Researcher: The target's most distinctive residue is its last, the glycine that ends the Gly-Gly tail typical of its family. It is a MoaD/ThiS family protein from Chloroflexota, and the binder is a nanobody.

Target: MNQINFASIILDKPLVNEKTTIQIQSGEYLRGFLSQLNIKPGFSFIILVNGVVSDGDYYVQAGDVIHCLPQITGG

Starting nanobody: QVQLQESGGGLVQAGGSLRLSCATSTHLSSRTAMAWFRQAPGKEREFVAVLSVRNGGTDYANSVKNRFTISRDNAKNTVYLQMNSLKPEDTAVYYCAAYEIVYDYGDVYEEENWGQGTQVTVSS

Co-folded model of the target and the binder:
């Protein structure tokens, strides 16, 4: 089941209860997908796209791997 | 899979400085991010700093911004955390972490590897 126009967002504890990989559509800005993530209250996150610190203005490419590193709100 | 070893922890007075080192067992690919986390007794492990291997981009927790600097020596396979203006609240075990993307013909894996930690104690 290969999907040639998708990228992956990887979420882990403590942002979510268990490690989750979410497929998202390429060719759109990342921020739209970030707003839909079901993150535990009290957390924000740092975004890595293919190992590079990034943000919601990133334009998603097919095959991208996106890590969300947990950051405690107010820290 | 990369192995990480922290060093440089110790006892220091408030206002002092320390530099932590994280030696990596192999060269880091351009798709690697290196991070520091810390954990005080009875608290959750918290993010401190991150560095992108590819472009040297960094980010910091607000509590350490302008006091701590993450850096990398490409020639020595070592990542550093320079900690200045230390406070008792910085007392914790500091962990180095590597967030890697591994391509294995037809598959993409993400790997998260951690060191064993180094103790930093800041006395008032």
């Amino acid at each position: 089941m290969n999907q040639i126009n998708f990228a992956s967002i990887i979420l882990d504890k403590p942002l979510v209860n268990e490690k989750t990989t979410i497929q998202i559509q390429s060719g759109e800005y990342l921020r739209g997908f970030l707003s839909q993530l079901n993150i535990k209250p009290g957390f924000s996150f740092i975004i890595l796209v293919n190992g590079v610190v990034s943000d919601g203005d990133y334009y998603v490419q097919a095959g991208d791997v996106i890590h969300c590193l947990p950051q405690i709100t107010g820290g | 899979q990369v192995q990480l070893q922290e060093s440089g922890g110790g006892l220091v007075q408030a206002g002092g400085s320390l530099r932590l080192s994280c030696a990596t067992s192999t060269h880091l690919s351009s798709r690697t991010a290196m991070a520091w986390f810390r954990q005080a007794p009875g608290k959750e492990r918290e993010f401190v700093a991150v560095l992108s291997v590819r472009n040297g981009g960094t980010d910091y927790a607000n509590s350490v911004k302008n006091r701590f600097t993450i850096s990398r020596d490409n020639a020595k396979n070592t990542v550093y955390l320079q900690m200045n203006s230390l406070k008792p609240e910085d007392t914790a075990v500091y962990y180095c972490a590597a967030y890697e993307i591994v391509y294995d013909y037809g598959d993409v894996y993400e790997e998260e590897n951690w060191g064993q930690g180094t103790q930093v104690t800041v006395s008032s």

Modeller: That tail meets the nanobody's framework, while its CDR loops lie against the target's strands and neighbouring loops. Every structure and outcome here is computed, not measured. Numbering is sequential along each chain, not an antibody scheme.

Researcher: Binder Val102, in CDR3, has no steady target contact. Is the p.Val102Ile variant predicted to be the better binder?

Modeller: Yes, predicted better, and it becomes the best design so far. Ile102 makes no steady contact either, and binder Glu110 stops packing against target Lys19 while keeping their salt bridge. The contacts don't explain the gain.

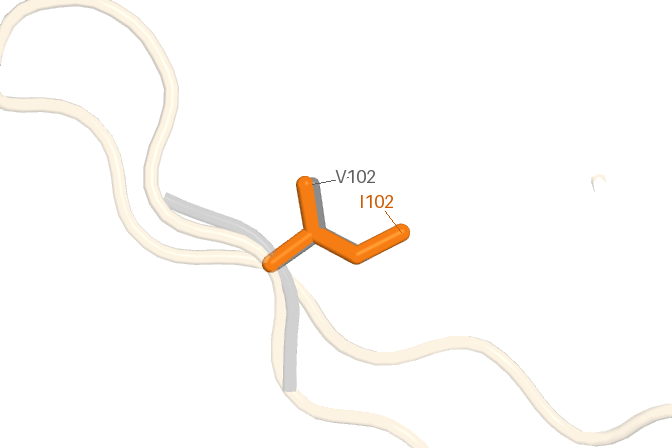
The p.Val102Ile site, with no target residue near enough to draw; close-ups show old side chains gray, new ones orange and target residues blue. Only one of the repeated predictions is pictured each time, with dashes for its possible hydrogen bonds; the text follows the consensus of the predictions, so the two can differ.

Researcher: Binder Tyr99, in CDR3, rests against target Leu48, His67 and Leu69. What consequence does p.Tyr99Phe have?

Modeller: Predicted binding becomes weaker, so Tyr99 stays. Phenylalanine keeps His67 and Leu69 but loses Leu48, and binder Ser52 loses its hydrogen bond to target Gly51. The hydroxyl may help seat the ring across these strand residues.

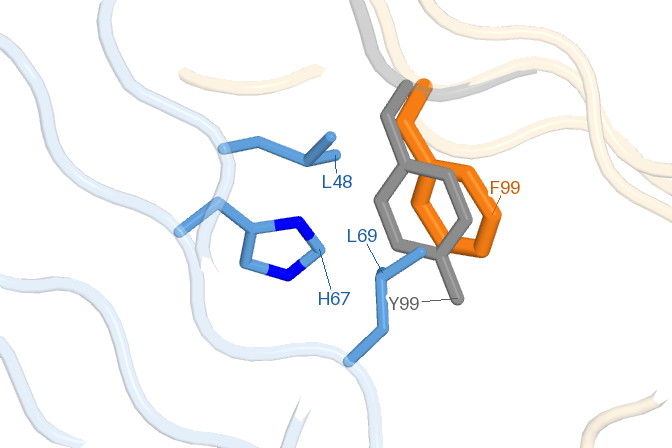
The edit p.Tyr99Phe beside target Leu48, His67 and Leu69.

Researcher: Binder Ala33 contacts target Leu48 and Gly51, Ser52 hydrogen-bonds to the backbone of target Gly51 and Val53, and Glu110 meets target Ile10 and Lys19. Would p.Ala33Ile + p.Ser52Lys + p.Glu110Gln impair recognition?

Modeller: Yes, predicted recognition is severely impaired, and the variant is dropped. No reliable pose emerges. Crowding at the small residues or loss of the salt bridge could be responsible, but no edit can be singled out.

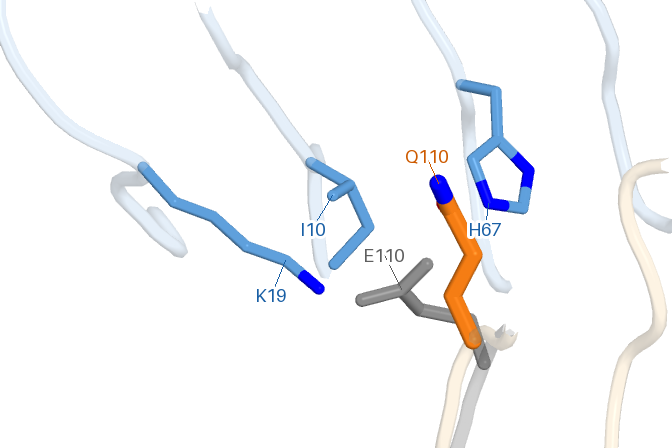
The edit p.Glu110Gln, overlaid on the earlier design's pose, with target Ile10, Lys19 and His67.

Researcher: Binder Glu112, in CDR3, sits near the like-charged target Asp12. Does p.Glu112Leu improve binding, or is it a liability?

Modeller: It's a predicted liability, so Glu112 remains. Leucine finds no steady partner. Binder Phe37 trades target Pro70 for Thr73, and new backbone hydrogen bonds form with target Gln71 and Thr73. Removing an apparent repulsion doesn't pay here, possibly because the framework settles differently.

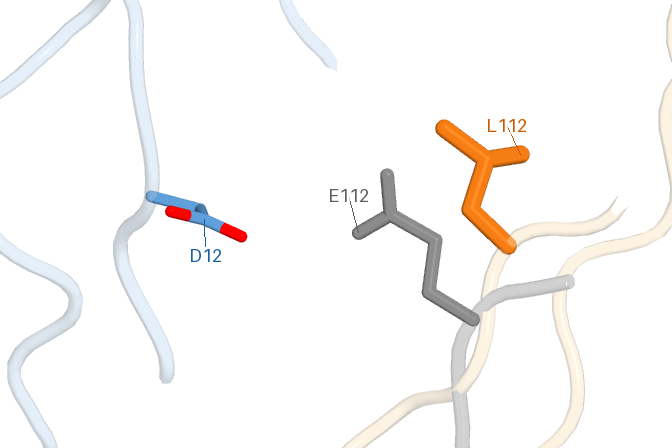
The edit p.Glu112Leu near target Asp12.

Researcher: In CDR3, Tyr99 covers target Leu48, His67 and Leu69, Tyr103 grazes target Asn50, and Glu110 meets target Ile10 and Lys19. Which direction does binding move with p.Tyr99Pro + p.Tyr103Arg + p.Glu110Thr?

Modeller: Sharply downward in the prediction, with no dependable pose, so none is kept. An aromatic ring and a salt bridge vanish together, and proline may distort the backbone. Their shares can't be separated.

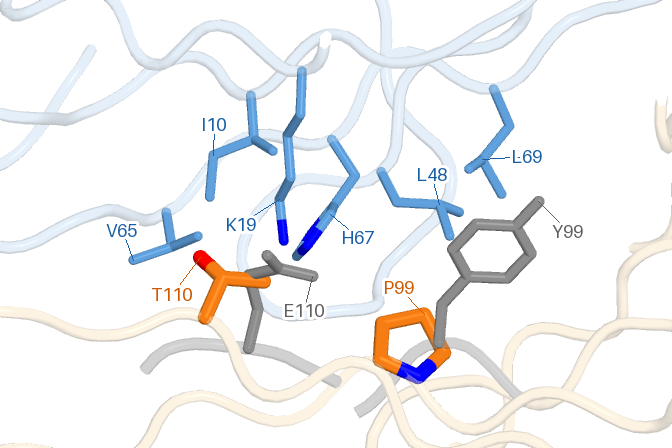
The edits p.Glu110Thr and p.Tyr99Pro with target Ile10, Lys19, Leu48, Val65, His67 and Leu69.

Researcher: Binder Asn55, in CDR2, only brushes target Val52. Is binding impaired by p.Asn55Leu?

Modeller: Yes, predicted binding is badly impaired, and Asn55 stays. The variant can't be placed with confidence. So light a contact doesn't explain that; asparagine before two glycines may support a turn that leucine suits poorly.

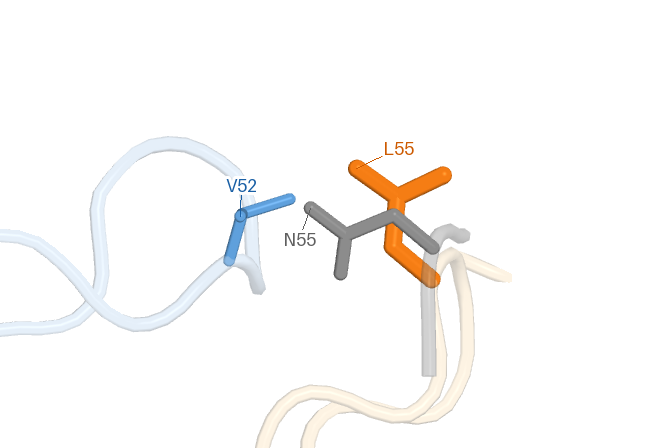
The edit p.Asn55Leu near target Val52.

Researcher: Binder Asp59, in CDR2, lightly touches target Ile46 and Val53. Is p.Asp59Thr predicted to make a better binder?

Modeller: No, predicted comparable, and it isn't carried forward. Threonine touches the same residues just as lightly, which suggests the charge matters little here.

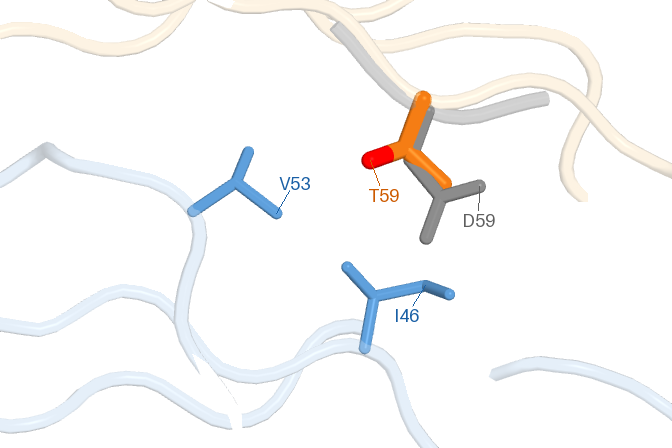
The edit p.Asp59Thr beside target Ile46 and Val53.

Researcher: Binder Arg31 skims target Asn50 and Gly51, Val50 packs against target Val53 and Leu69, and Asp59 skims target Ile46 and Val53. What follows from p.Arg31Gln + p.Val50Tyr + p.Asp59Ile?

Modeller: Predicted binding becomes much weaker, with no trustworthy pose, and the edits are discarded. Tyrosine may be too large for the valine's hydrophobic space, though either companion edit could contribute.

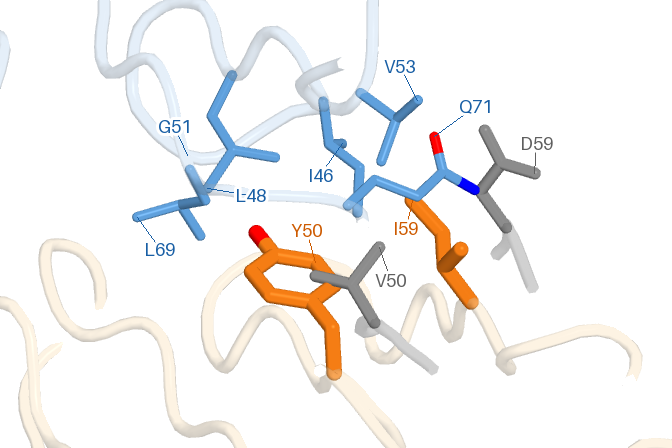
The edits p.Val50Tyr and p.Asp59Ile with target Ile46, Leu48, Gly51, Val53, Leu69 and Gln71.

Researcher: Binder Ser52, in CDR2, hydrogen-bonds to the backbone of target Gly51 and Val53. Suppose I say p.Ser52Arg would impair recognition. True?

Modeller: True, predicted recognition is greatly impaired, so serine stays. No convincing pose is found. Serine's short hydroxyl side chain fits close against the target backbone, where a long, charged arginine probably has no room.

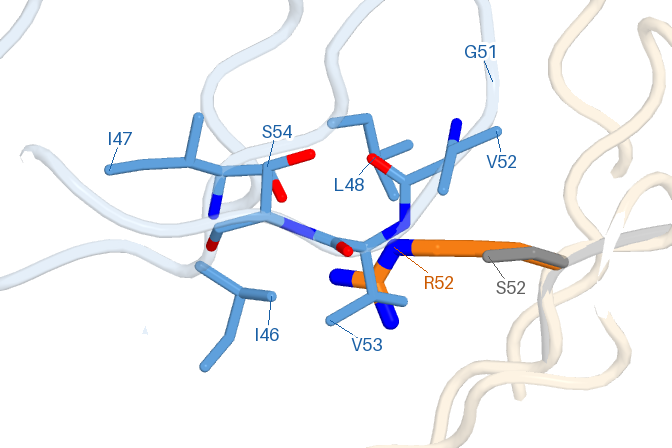
The edit p.Ser52Arg, overlaid on the earlier design's pose, with target residues including Leu48, Gly51, Val52 and Val53.

Researcher: Binder Ile101, in CDR3, lies against target Asn50, Val65 and His67. Is p.Ile101Val a help or a liability?

Modeller: It improves predicted binding, giving a new best design so far that also carries Ile102. Valine keeps Asn50 and Val65 but releases His67. Binder Glu110 now hydrogen-bonds to His67 and packs against Val65, although binder Ser52 loses its bond to target Gly51. The smaller side chain seems to make room for the glutamate.

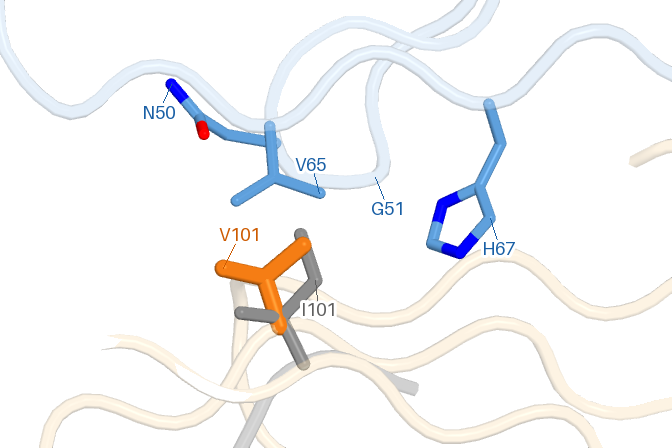
The edit p.Ile101Val with target Asn50, Gly51, Val65 and His67.

Researcher: Binder Ser52 now hydrogen-bonds to target Val53, Asp59 brushes target Ile46 and Val53, and Tyr103 brushes target Gly63. Which way does binding go with p.Ser52Ala + p.Asp59Gly + p.Tyr103Asn?

Modeller: Steeply downward, as modelled, and the variant is set aside without a reliable pose. Alanine cannot make serine's side-chain hydrogen bond, and glycine may loosen CDR2, but neither explanation is isolated.

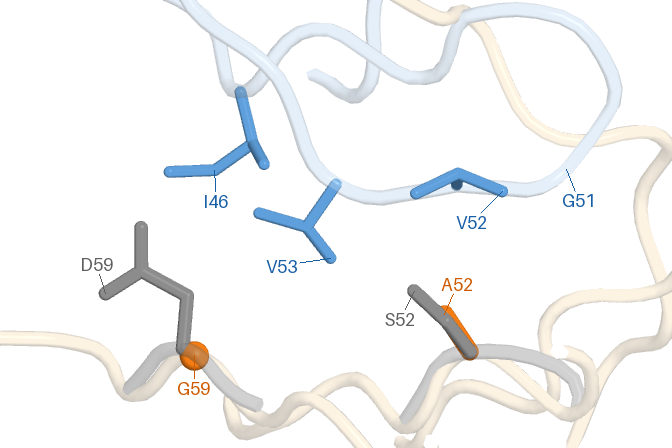
The edits p.Ser52Ala and p.Asp59Gly, overlaid on the earlier design's pose, with target Ile46, Gly51, Val52 and Val53.

Researcher: Binder Val50, in CDR2, sits against target Val53 and Leu69. Is binding impaired by p.Val50Ile?

Modeller: Yes, heavily in the prediction, so valine is retained. Isoleucine keeps Val53 and reaches target Ile46 and Leu48, but leaves Leu69. Binder Ala33, Phe37 and Phe47 lose target Gly51, Pro70 and Leu69 respectively, while new framework contacts form toward the tail. One extra carbon appears to shift the whole fit, consistent with the tyrosine-containing variant also faring poorly.

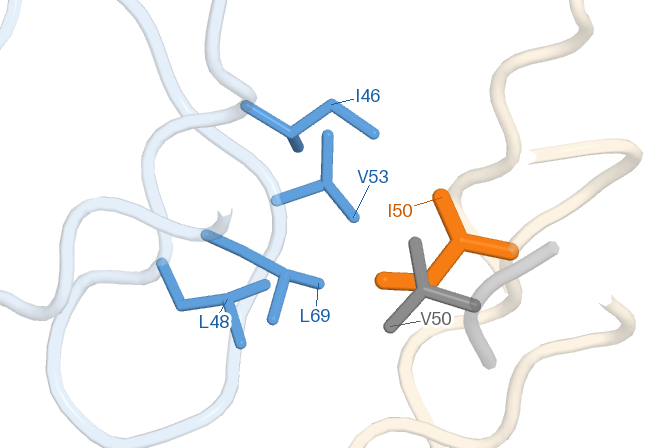
The edit p.Val50Ile among target Ile46, Leu48, Val53 and Leu69.

Researcher: Binder Ser30, in CDR1, just grazes target Asn50. Is the p.Ser30Ala variant predicted to bind better?

Modeller: No, predicted about the same, and it isn't adopted. Alanine grazes Asn50 too, so this hydroxyl seems dispensable.

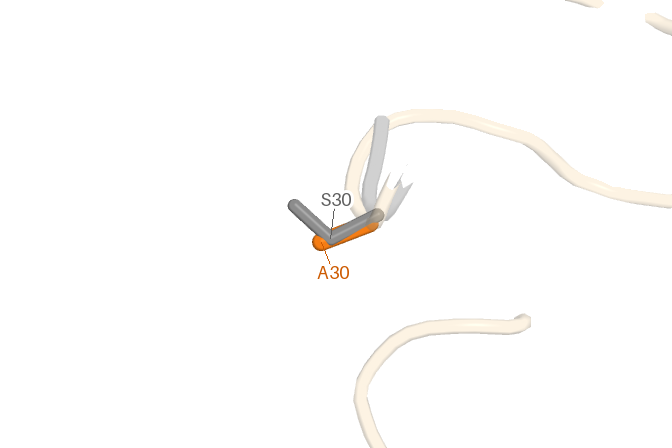
The p.Ser30Ala site, with no target residue near enough to draw.

Researcher: Binder Ser52 holds the backbone of target Val53 by a hydrogen bond. What consequence does p.Ser52Met have?

Modeller: Expected binding becomes far weaker, with no credible pose, and Ser52 remains. Methionine is uncharged, so charge alone is unlikely to explain arginine's result. Every replacement tried lacks the short hydroxyl side chain this spot seems to need.

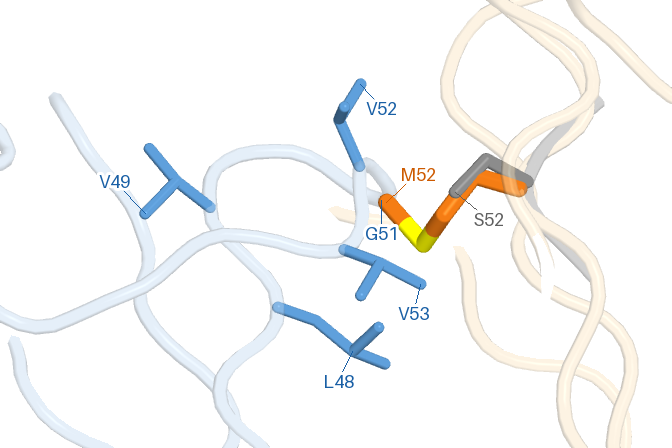
The edit p.Ser52Met, overlaid on the earlier design's pose, with target Leu48, Val49, Gly51, Val52 and Val53.

Researcher: Binder Gly57 hardly reaches target Val53, Tyr103 brushes target Gly63, and Tyr105 has no steady contact. Would p.Gly57Lys + p.Tyr103Lys + p.Tyr105Asp impair recognition?

Modeller: No, predicted recognition improves, and all three edits join the best design so far. Lys57 packs against Val53, presumably through the hydrocarbon part of its side chain, and binder Glu110 adds packing against target His67. Lys103 and Asp105 have no steady contacts. The new packing may help, but the credit belongs to the set.

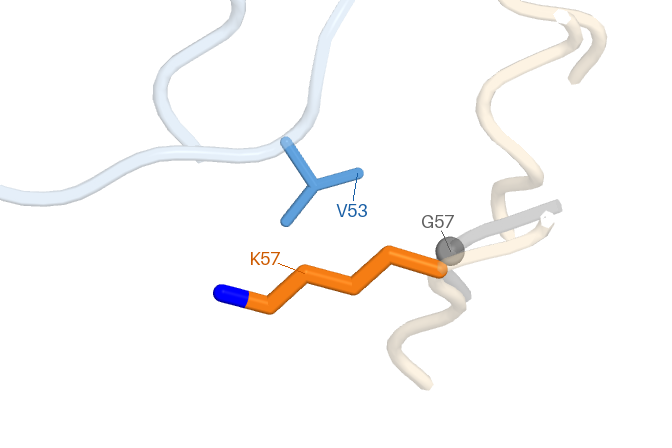
The edit p.Gly57Lys beside target Val53.

Researcher: Binder Thr32, in CDR1, lightly meets target Asn50 and Gly51. Does p.Thr32Tyr help binding or hurt it?

Modeller: It's a large predicted liability, and is rejected. Tyrosine only skims Gly51, although binder Phe47 gains a backbone hydrogen bond to target Pro70 and binder Val108 reaches target Val65. Those contacts don't explain the drop; the ring might disturb CDR1's shape.

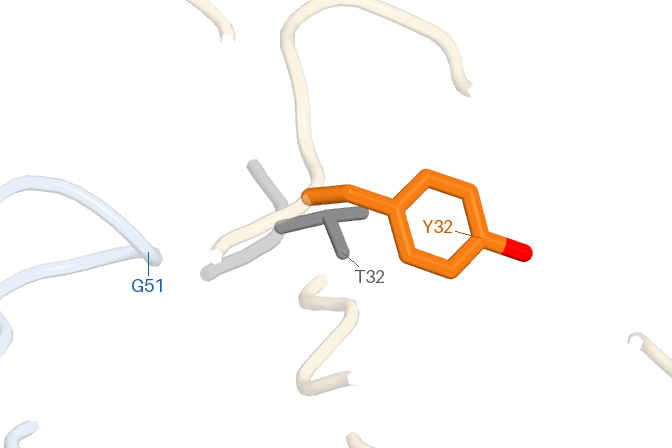
The edit p.Thr32Tyr near target Gly51.

Researcher: Binder Arg31, in CDR1, has a slight touch on target Asn50 and Gly51. Which direction does binding move with p.Arg31Tyr?

Modeller: Far downward in the prediction, so Arg31 is kept. Tyrosine makes no steady contact. Binder Ala33, Val50 and Ser52 lose packing against target Leu48, Val53 and Val52 respectively, despite new contacts elsewhere. Arginine may help position CDR1 and CDR2 indirectly.

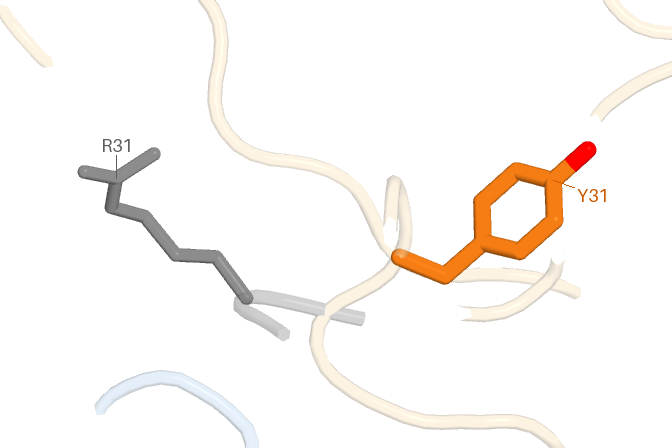
The p.Arg31Tyr site, with the earlier binder overlaid on the new pose and no target residue near enough to draw.

Researcher: Which design is best overall?

Modeller: The one carrying p.Gly57Lys + p.Ile101Val + p.Val102Ile + p.Tyr103Lys + p.Tyr105Asp. It is predicted to bind far better than the start, with a confidently modelled interface.

Final nanobody: QVQLQESGGGLVQAGGSLRLSCATSTHLSSRTAMAWFRQAPGKEREFVAVLSVRNGKTDYANSVKNRFTISRDNAKNTVYLQMNSLKPEDTAVYYCAAYEVIKDDGDVYEEENWGQGTQVTVSS

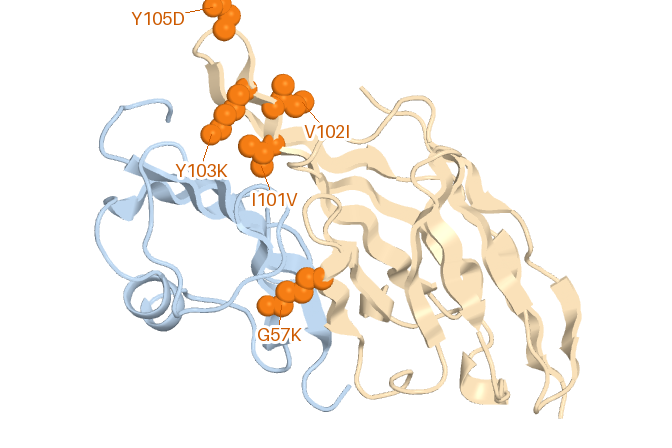
The whole final complex, target pale blue and binder pale orange, with side chains that differ from the start as orange spheres.

Researcher: What does this target want from a binder?

Modeller: The predictions favor a close fit over its hydrophobic patch of Ile46, Leu48, Val53 and Leu69. On the binder, that means valine at 50, tyrosine at 99, and serine at 52 to hydrogen-bond with the target backbone. They favor a compact valine at 101, leaving Glu110 room to reach target His67 while pairing with target Lys19. Binder Ala33, Phe37, Phe47 and Lys57 add packing, and Asn62 bonds to the backbone of target Gly75, though none of these, nor Glu110, was changed alone.

They disfavor extra bulk at binder positions 50 and 52, tyrosine at 31 or 32, and leucine at 55 or 112. Small swaps at 30 and 59 are tolerated, but a light contact is no guarantee that a residue can be freely replaced.